A phenylalanine on a β-strand is the landmark of this site on acetolactate synthase from a Planctomycetaceae bacterium. Around it lie a second phenylalanine, a histidine, an acidic loop and a helix bearing an arginine. The binder is an 86-residue miniprotein. All structures and binding outcomes here are predictions, with no measured affinities behind them.

Target sequence: MPSSWDEDSAVGPATSRGRDWPCLRQFVIFLENRVGSLHDLLRRVERDDLRIVALSIVDSSDCAVARVIVDHYERAQELLRFSGMHFFETDVIGLLLPRVEQPHTAVLGSMMSAELNVQYVYPMLYRRGGRGSIALYATETEEVLRVVRERGLELVTEDDLIHLDEFG

Starting binder: DDDFDALIDIFNAGDNVVVRVRLANKDDADELKERLSEDDRVLAVYIVEDNGGEYYVYVPIAADDATDEAIDAIRDLFREVVEENR

The predicted pose of the binder on its target:
């Protein structure tokens, strides 16, 4: 019986449903290190009513790790619950790339100048006005959000992913 | 316990929780995985190396089994493994 996680809630809420929390929710999924494991995941998740917006795969010593962001979070959560695959959920920051010559460098340079450790980034399929987007993970989420605000960078929110600026 | 708690994070995972421990070396991660695999509450143990050469050990546990006592036992095991290799 879990009585309290207050000491370990330093991770913070994985998501902030019903609040004005600006992060996206990412699934981190553990796959067996075998041929076909990723394809099995994709077959399970890709549906007429569910699209993968971002996907990153990292191979490691005894597993592969798939990082997935979808357009309809709760649909994917339900599918993963019944899949038998192990996963967890975490916040990531969705950023619209700025309209400059070297947009990745501009974003990551801003974080480096603030001495923030960005653990990984990966592209998202979301675009607006010809500008691509990235998902960015750092343990110092609040500080990254502060830098985003200070530098006038634009966030991509879960509402943006659901409404993709079009019918799909 | 408070300095060790900074090395452990817990994540929501639907019907499960996932405990993550950060370790400096592979031998500690391998030992922890071996010992955790003997615990019936532990659903799996995954070792993932980060870009900085450190290791994350992820431990999914069914939410029904994730009692304070179970989390404390796992935390104690993490501490024991880390301290034995100091």
């Amino acid at each position: 019986m879990p009585s309290s996680w207050d000491e370990d809630s330093a991770v913070g809420p994985a998501t902030s449903r019903g609040r004005d929390w600006p992060c996206l929710r990412q699934f981190v999924i553990f796959l067996e290190n075998r041929v076909g494991s990723l394809h099995d995941l994709l077959r399970r998740v890709e549906r007429d009513d569910l699209r993968i917006v971002a996907l990153s795969i990292v191979d490691s010593s005894d597993c592969a790790v798939a990082r997935v962001i979808v357009d309809h979070y709760e649909r994917a959560q339900e599918l993963l619950r019944f899949s038998g695959m192990h996963f967890f959920e975490t916040d990531v920051i969705g950023l619209l790339l700025p309209r400059v010559e070297q947009p990745h460098t501009a974003v990551l340079g801003s974080m480096m100048s603030a001495e923030l450790n960005v653990q990984y980034v990966y592209p998202m399929l979301y675009r607006r006005g010809g500008r691509g987007s990235i998902a960015l993970y750092a343990t110092e989420t609040e500080e990254v959000l502060r830098v985003v605000r200070e530098r006038g960078l634009e966030l991509v929110t879960e509402d943006d992913l659901i409404h993709l600026d079009e019918f799909g | 316990d408070d300095d060790f708690d900074a090395l452990i994070d817990i994540f929501n995972a639907g019907d499960n929780v996932v405990v993550r421990v950060r370790l400096a070396n592979k031998d500690d991660a391998d030992e922890l995985k071996e010992r955790l695999s003997e615990d019936d509450r532990v659903l799996a143990v995954y070792i993932v190396e980060d870009n900085g050469g450190e290791y994350y050990v992820y431990v999914p546990i069914a939410a029904d089994d994730a009692t304070d006592e179970a989390i404390d036992a796992i935390r104690d095991l993490f501490r024991e493994v880390v301290e034995e290799n100091r």

The landmark is target Phe88, contacted by binder Phe11, Ala13, Val18 and Tyr58. Each candidate makes its swaps in the current lead, initially the starting binder, and is compared with it.

## Candidate 1: K26T+L43Y

Binder Lys26, in helix 2, grazes target Ser61, and Leu43, in strand 3, grazes target His86. The model suggests that K26T+L43Y leaves affinity far lower than before. No reliable complex emerges, and such faint original contacts do not explain the loss.

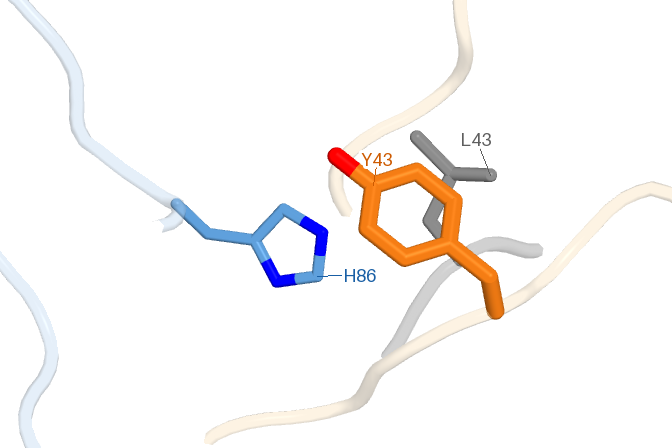
L43Y near target His86, overlaid on the lead's pose, with the old side chain gray, the new one orange and target residues blue. In every panel, a dashed line is a polar contact in that particular model; a bond that most other predictions lack is treated as absent in the text.

## Candidate 2: N12Q+G14L+A44G+Y58G

Binder Asn12, in strand 1, hydrogen-bonds backbone to backbone with target Glu89. Gly14 brushes target Phe87 and Glu89, Ala44 brushes His86, and Tyr58, in strand 4, rests against Phe30 and Phe88.

Model output for these swaps: severely impaired binding. The binder cannot be placed with confidence. Removing the Tyr58 ring probably leaves a hydrophobic gap, though the other swaps may contribute.

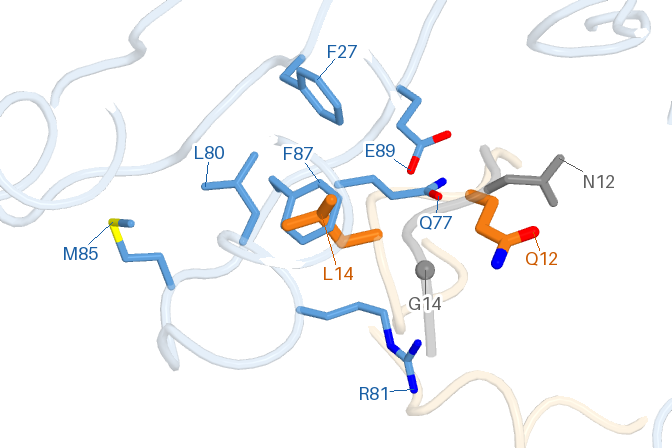
G14L and N12Q overlaid on the lead's pose, near target Arg81, Phe87 and Glu89.

## Candidate 3: N12D+V48L

Binder Asn12 pairs with the backbone of target Glu89, while Val48, in strand 3, sits against target Val65. Computationally, the binder carrying N12D+V48L binds very unfavorably compared with the current lead.

The pose shifts. Leu48 reaches target Ser60, Cys63 and Val65, but Asp12 only skims Glu89, and binder Asp15 no longer rests against target Arg81. The longer leucine may displace the binder, or the aspartate may repel Glu89.

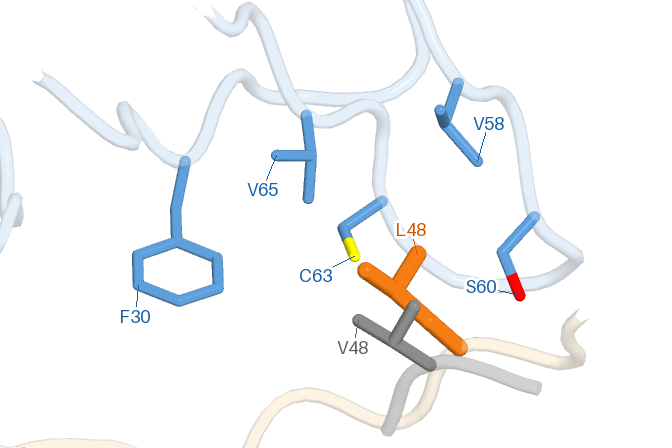
V48L among target Phe30, Ser60, Cys63 and Val65.

## Candidate 4: D5G+F11M+L43F+R75K

Binder Phe11, in strand 1, lies against target Phe88, and Leu43 skims His86. Helical Asp5 and Arg75 make no lasting target contact. These swaps are predicted to compromise affinity severely.

Met11 still meets Phe88, but Phe43 has no stable contact and the backbone bond from binder Asn12 to target Glu89 disappears. Flexible methionine may hold the strand less firmly than a ring does.

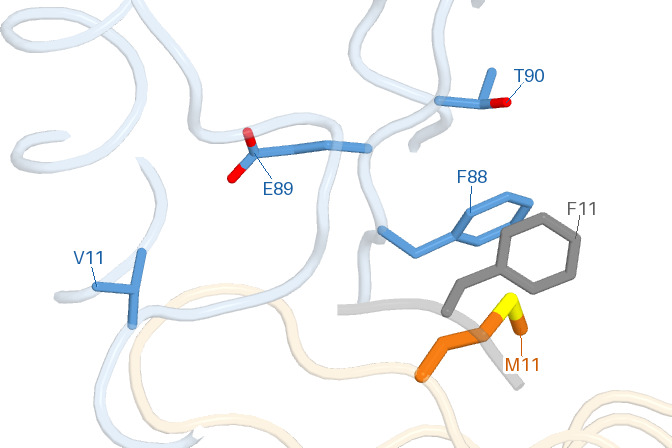
F11M beside target Phe88, Glu89 and Thr90.

## Candidate 5: F11Y+D15S+V18E+T67N

Binder Phe11 and Val18, the latter in strand 2, both contact target Phe88. Loop residue Asp15 forms a salt bridge with target Arg81, and Thr67 has no regular partner.

This combination is expected to weaken binding greatly. The model finds no convincing pose. Serine cannot keep the salt bridge, and glutamate puts a charge beside a hydrophobic ring, so either could be responsible.

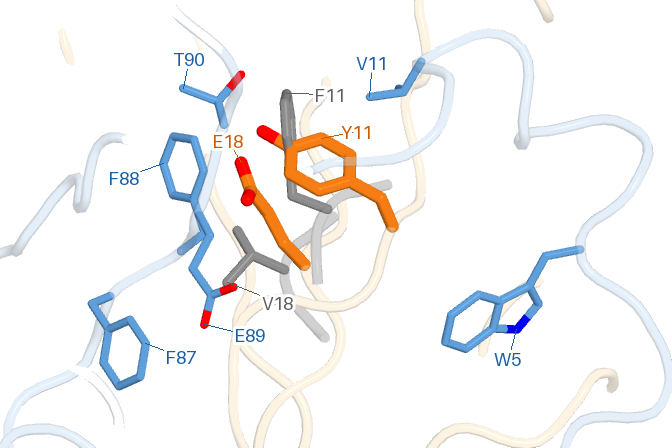
F11Y and V18E overlaid on the lead's pose, near target Phe88 and Thr90.

## Candidate 6: I10A+F11M

Binder Ile10, in strand 1, brushes target Val11, and binder Phe11 leans on target Phe88. The model suggests that I10A+F11M leaves affinity lower than before.

Ala10 skims target Ala10, Val11 and Gly12, and Met11 keeps the Phe88 contact. The backbone bond to target Glu89 is again lost. Both candidates with Met11 share this loss, which suggests that the phenylalanine helps align the strand.

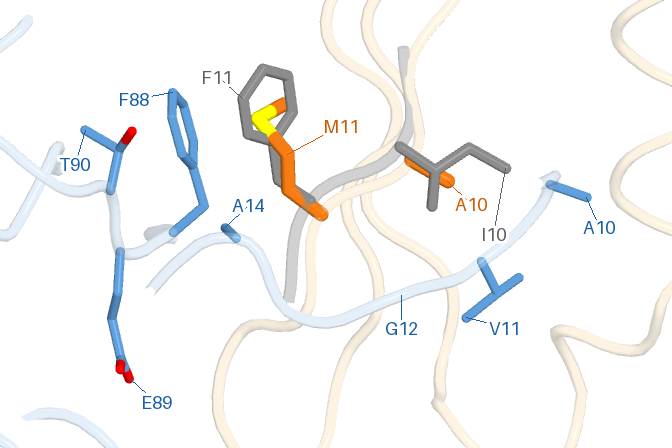
F11M and I10A near target Val11, Phe88 and Glu89.

## Candidate 7: I8Q+V17L

Binder Ile8 and Val17, in strands 1 and 2, have no persistent target contact. Model output for I8Q+V17L: impaired binding. Neither replacement gains a partner, so contacts do not explain the result. An effect on the binder's own sheet is possible.

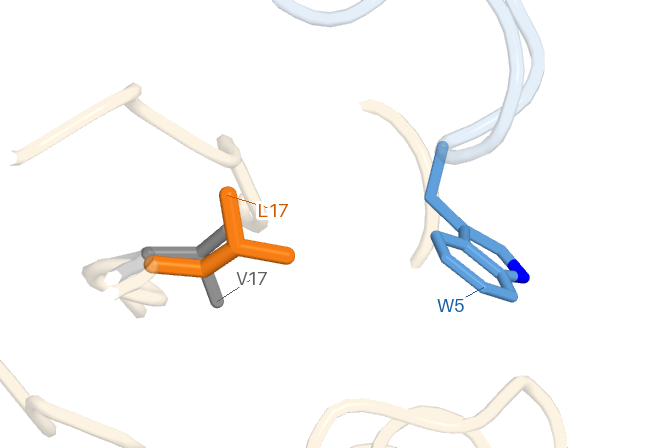
V17L with target Trp5.

## Candidate 8: Y46R+D68E

Binder Tyr46, in strand 3, nestles against target Phe30, Cys63 and His86 and hydrogen-bonds to His86. Asp68, in helix 3, makes no regular contact.

Computationally, the binder carrying Y46R+D68E binds far less favorably than the current lead. No dependable pose results. A flexible, charged arginine is probably a poor substitute for a flat ring in this partly hydrophobic patch.

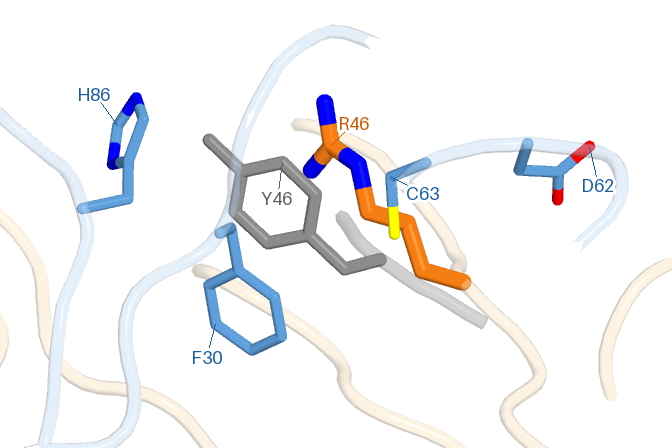
Y46R with target Phe30, Cys63 and His86.

## Candidate 9: K26H+Y46H

Binder Lys26 lightly contacts target Ser61, while Tyr46 spans Phe30, Cys63 and His86. The K26H+Y46H pair is predicted to compromise affinity heavily. The binder's placement is again uncertain. Histidine keeps a ring but may be too short and polar to replace tyrosine, although the swap at 26 could also matter.

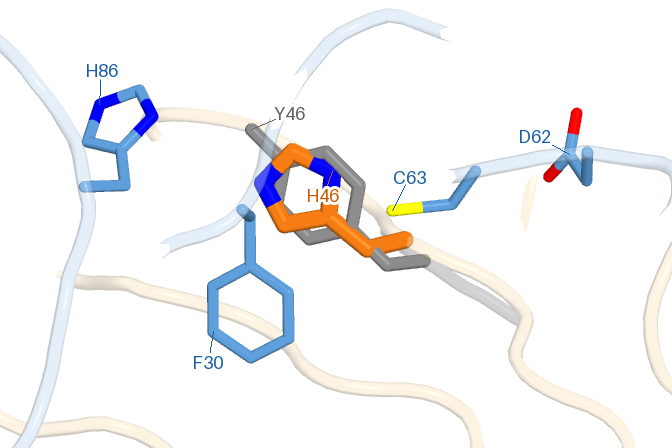
Y46H with target Phe30, Cys63 and His86.

## Candidate 10: P60V+A66Q

Binder Pro60, in strand 4, rests against target His86, and Ala66, in helix 3, has no lasting partner. P60V+A66Q is expected to improve binding, and this candidate becomes the current lead.

Val60 keeps the His86 contact, and Gln66 adds none. Valine suits a strand and supplies the backbone NH that proline lacks, so it may steady the sheet. Neither swap is tested alone.

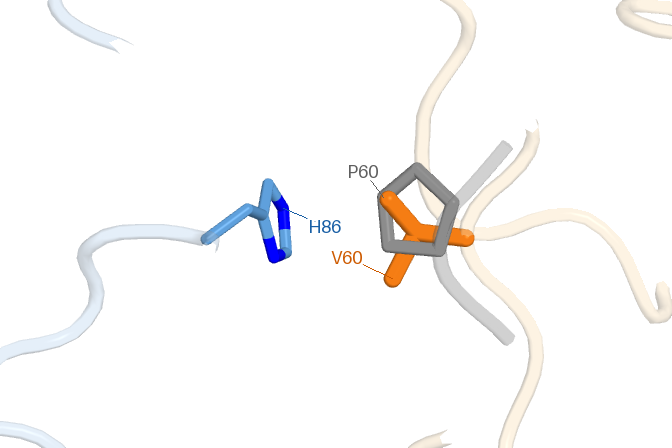
P60V beside target His86.

## Candidate 11: I10L+L43K+Y46F+V48L

In the new lead, binder Ile10 has no stable contact and Leu43 grazes target His86. Tyr46 lies against target Phe30, Cys63 and His86, and Val48 against Ser60 and Val65.

The model suggests that these swaps leave affinity far lower than before. It yields no trustworthy complex. Positions 43, 46 and 48 all figure in earlier large predicted losses, so no single cause stands out.

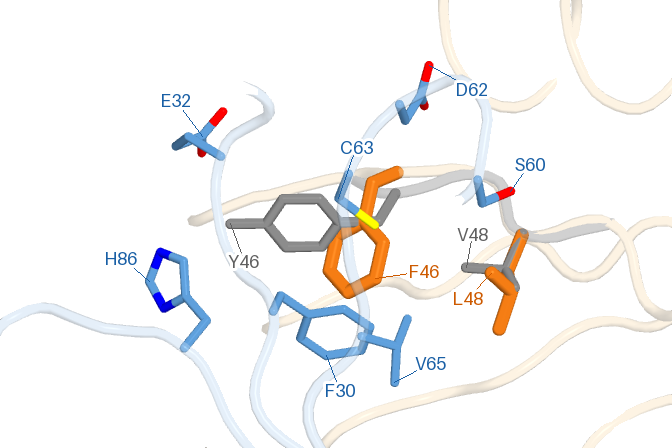
Y46F and V48L overlaid on the lead's pose, near target Phe30, Val65 and His86.

## Candidate 12: I47R+Y58F

Binder Ile47, in strand 3, touches target Asp62 and bonds to it through the backbone. Tyr58 contacts target Phe30 and Phe88. Model output for I47R+Y58F: essentially unaltered binding, and the lead stays.

Arg47 keeps the backbone bond and adds a hydrogen bond to target Ser61, while Phe58 meets both rings. The backbone at 47 and the ring at 58 appear to be what count.

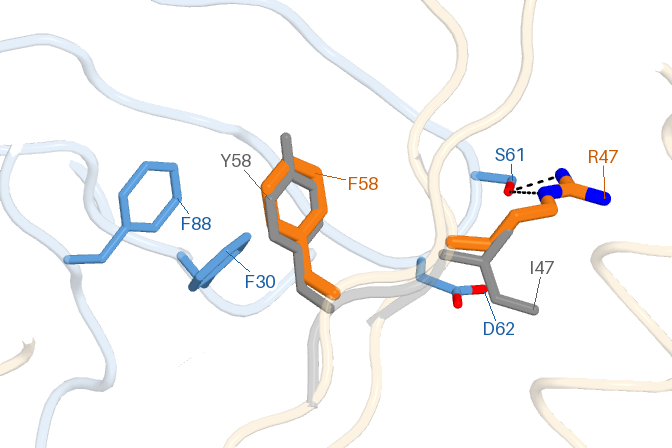
I47R and Y58F with target Phe30, Ser61, Asp62 and Phe88.

## Candidate 13: F11L+D15E+E49K+V60I

Binder Phe11 now contacts target Phe88 and Thr90, and Asp15 pairs with Arg81. Binder Glu49 makes a backbone bond to target Ser60, and binder Val60 touches His86. Computationally, the binder carrying these swaps binds unfavorably compared with the current lead.

Glu15 and Lys49 preserve the old interactions. Ile60 additionally reaches target Phe30, and binder Tyr46 gains a hydrogen bond to target Glu32. Leu11, however, loses Thr90, so reduced coverage there may outweigh the gains.

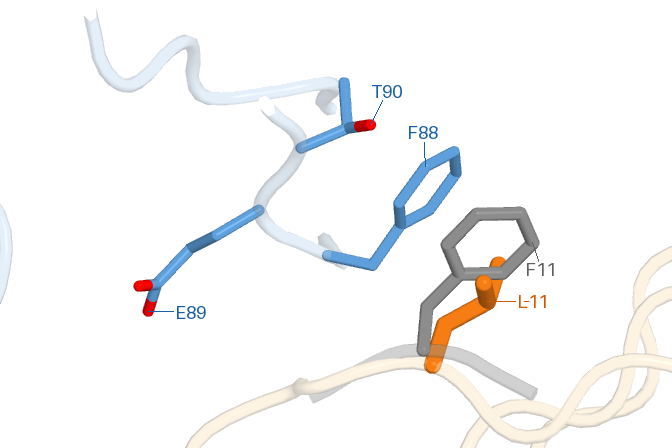
F11L beside target Phe88, Glu89 and Thr90.

## Candidate 14: D15W+Y46F

Binder Asp15 holds the salt bridge to target Arg81, and Tyr46 sits against Phe30, Cys63 and His86. The D15W+Y46F pair is predicted to compromise affinity sharply. No credible pose is found. Tryptophan removes the charge that complements Arg81, and phenylalanine removes a hydroxyl capable of hydrogen bonding. Either loss could matter.

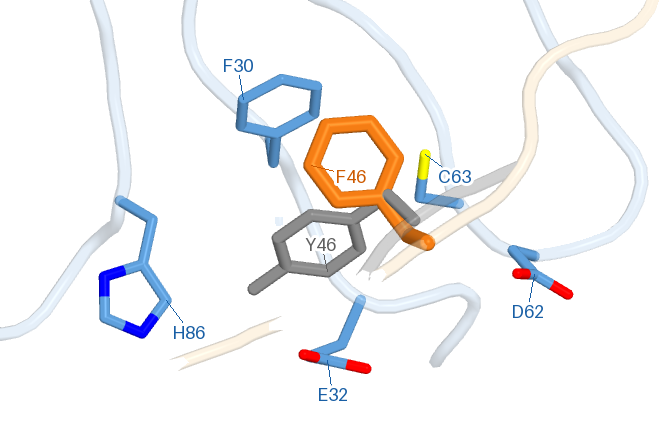
Y46F overlaid on the lead's pose, near target Phe30, Glu32, Cys63 and His86.

## Candidate 15: N12R+A13G+V17R+G52R

Binder Asn12 bonds to the backbone of target Glu89, and Ala13 touches Phe88. Val17 and loop residue Gly52 have no lasting partners. These swaps are expected to improve binding, and this candidate becomes the current lead.

Arg12 retains the backbone bond, Gly13 only skims target Phe87 and Phe88, and Arg17 makes no stable contact. Arg52 gains a hydrogen bond to target Asn117. That bond may help, as may added positive charge on an acidic binder facing acidic target residues, but no swap is isolated.

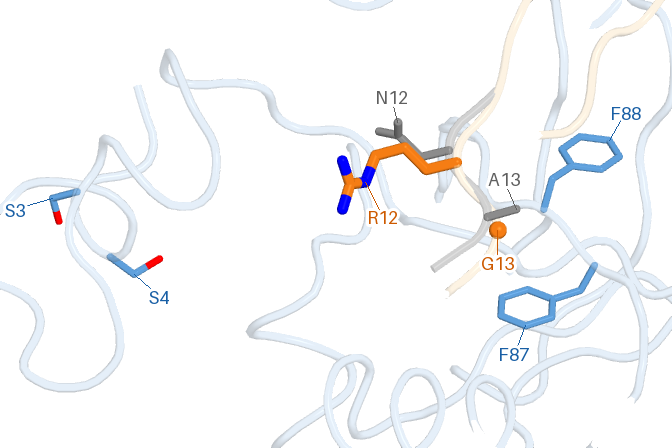
N12R and A13G near target Phe87 and Phe88.

## What the predictions favor

The best design is candidate 15, which carries N12R+A13G+V17R+G52R+P60V+A66Q. Its interface is modelled with confidence, and it is predicted to bind far better than the starting binder.

Final binder: DDDFDALIDIFRGGDNRVVRVRLANKDDADELKERLSEDDRVLAVYIVEDNRGEYYVYVVIAADDQTDEAIDAIRDLFREVVEENR

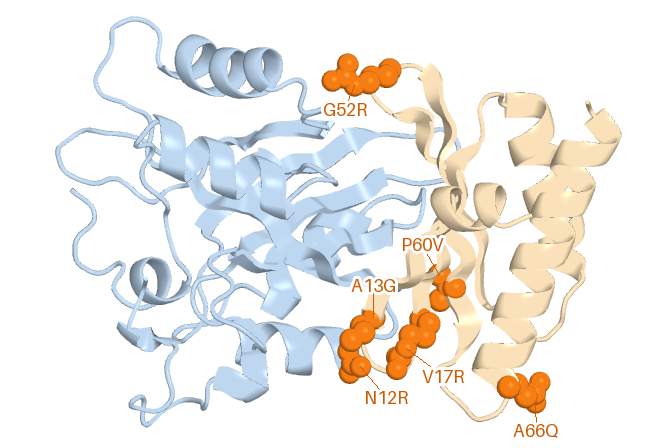
The final complex, with the target pale blue, the binder pale orange and side chains that differ from the start as orange spheres.

The predictions favor hydrophobic cover for target Phe88 and Phe30: phenylalanine at binder position 11, valine at 18, and tyrosine or phenylalanine at 58. They favor tyrosine at 46, which in the final model also hydrogen-bonds to target Glu32 and His86, and compact valines at 48 and 60.

Backbone bonds anchor binder position 12 to target Glu89 and position 47 to target Ser60 and Asp62, and both positions accept arginine. Salt bridges join binder Asp15 to target Arg81 and binder Lys33 to target Asp62. Binder Arg20 and Arg52 add hydrogen bonds to target Tyr137 and Asn117.

The predictions disfavor replacing binder Phe11, Leu43 or Tyr46, lengthening Val48, removing the ring at 58 or the charge at 15, and disturbing the backbone pairing with target Glu89. Every candidate combines swaps, so these preferences for single positions remain inferences.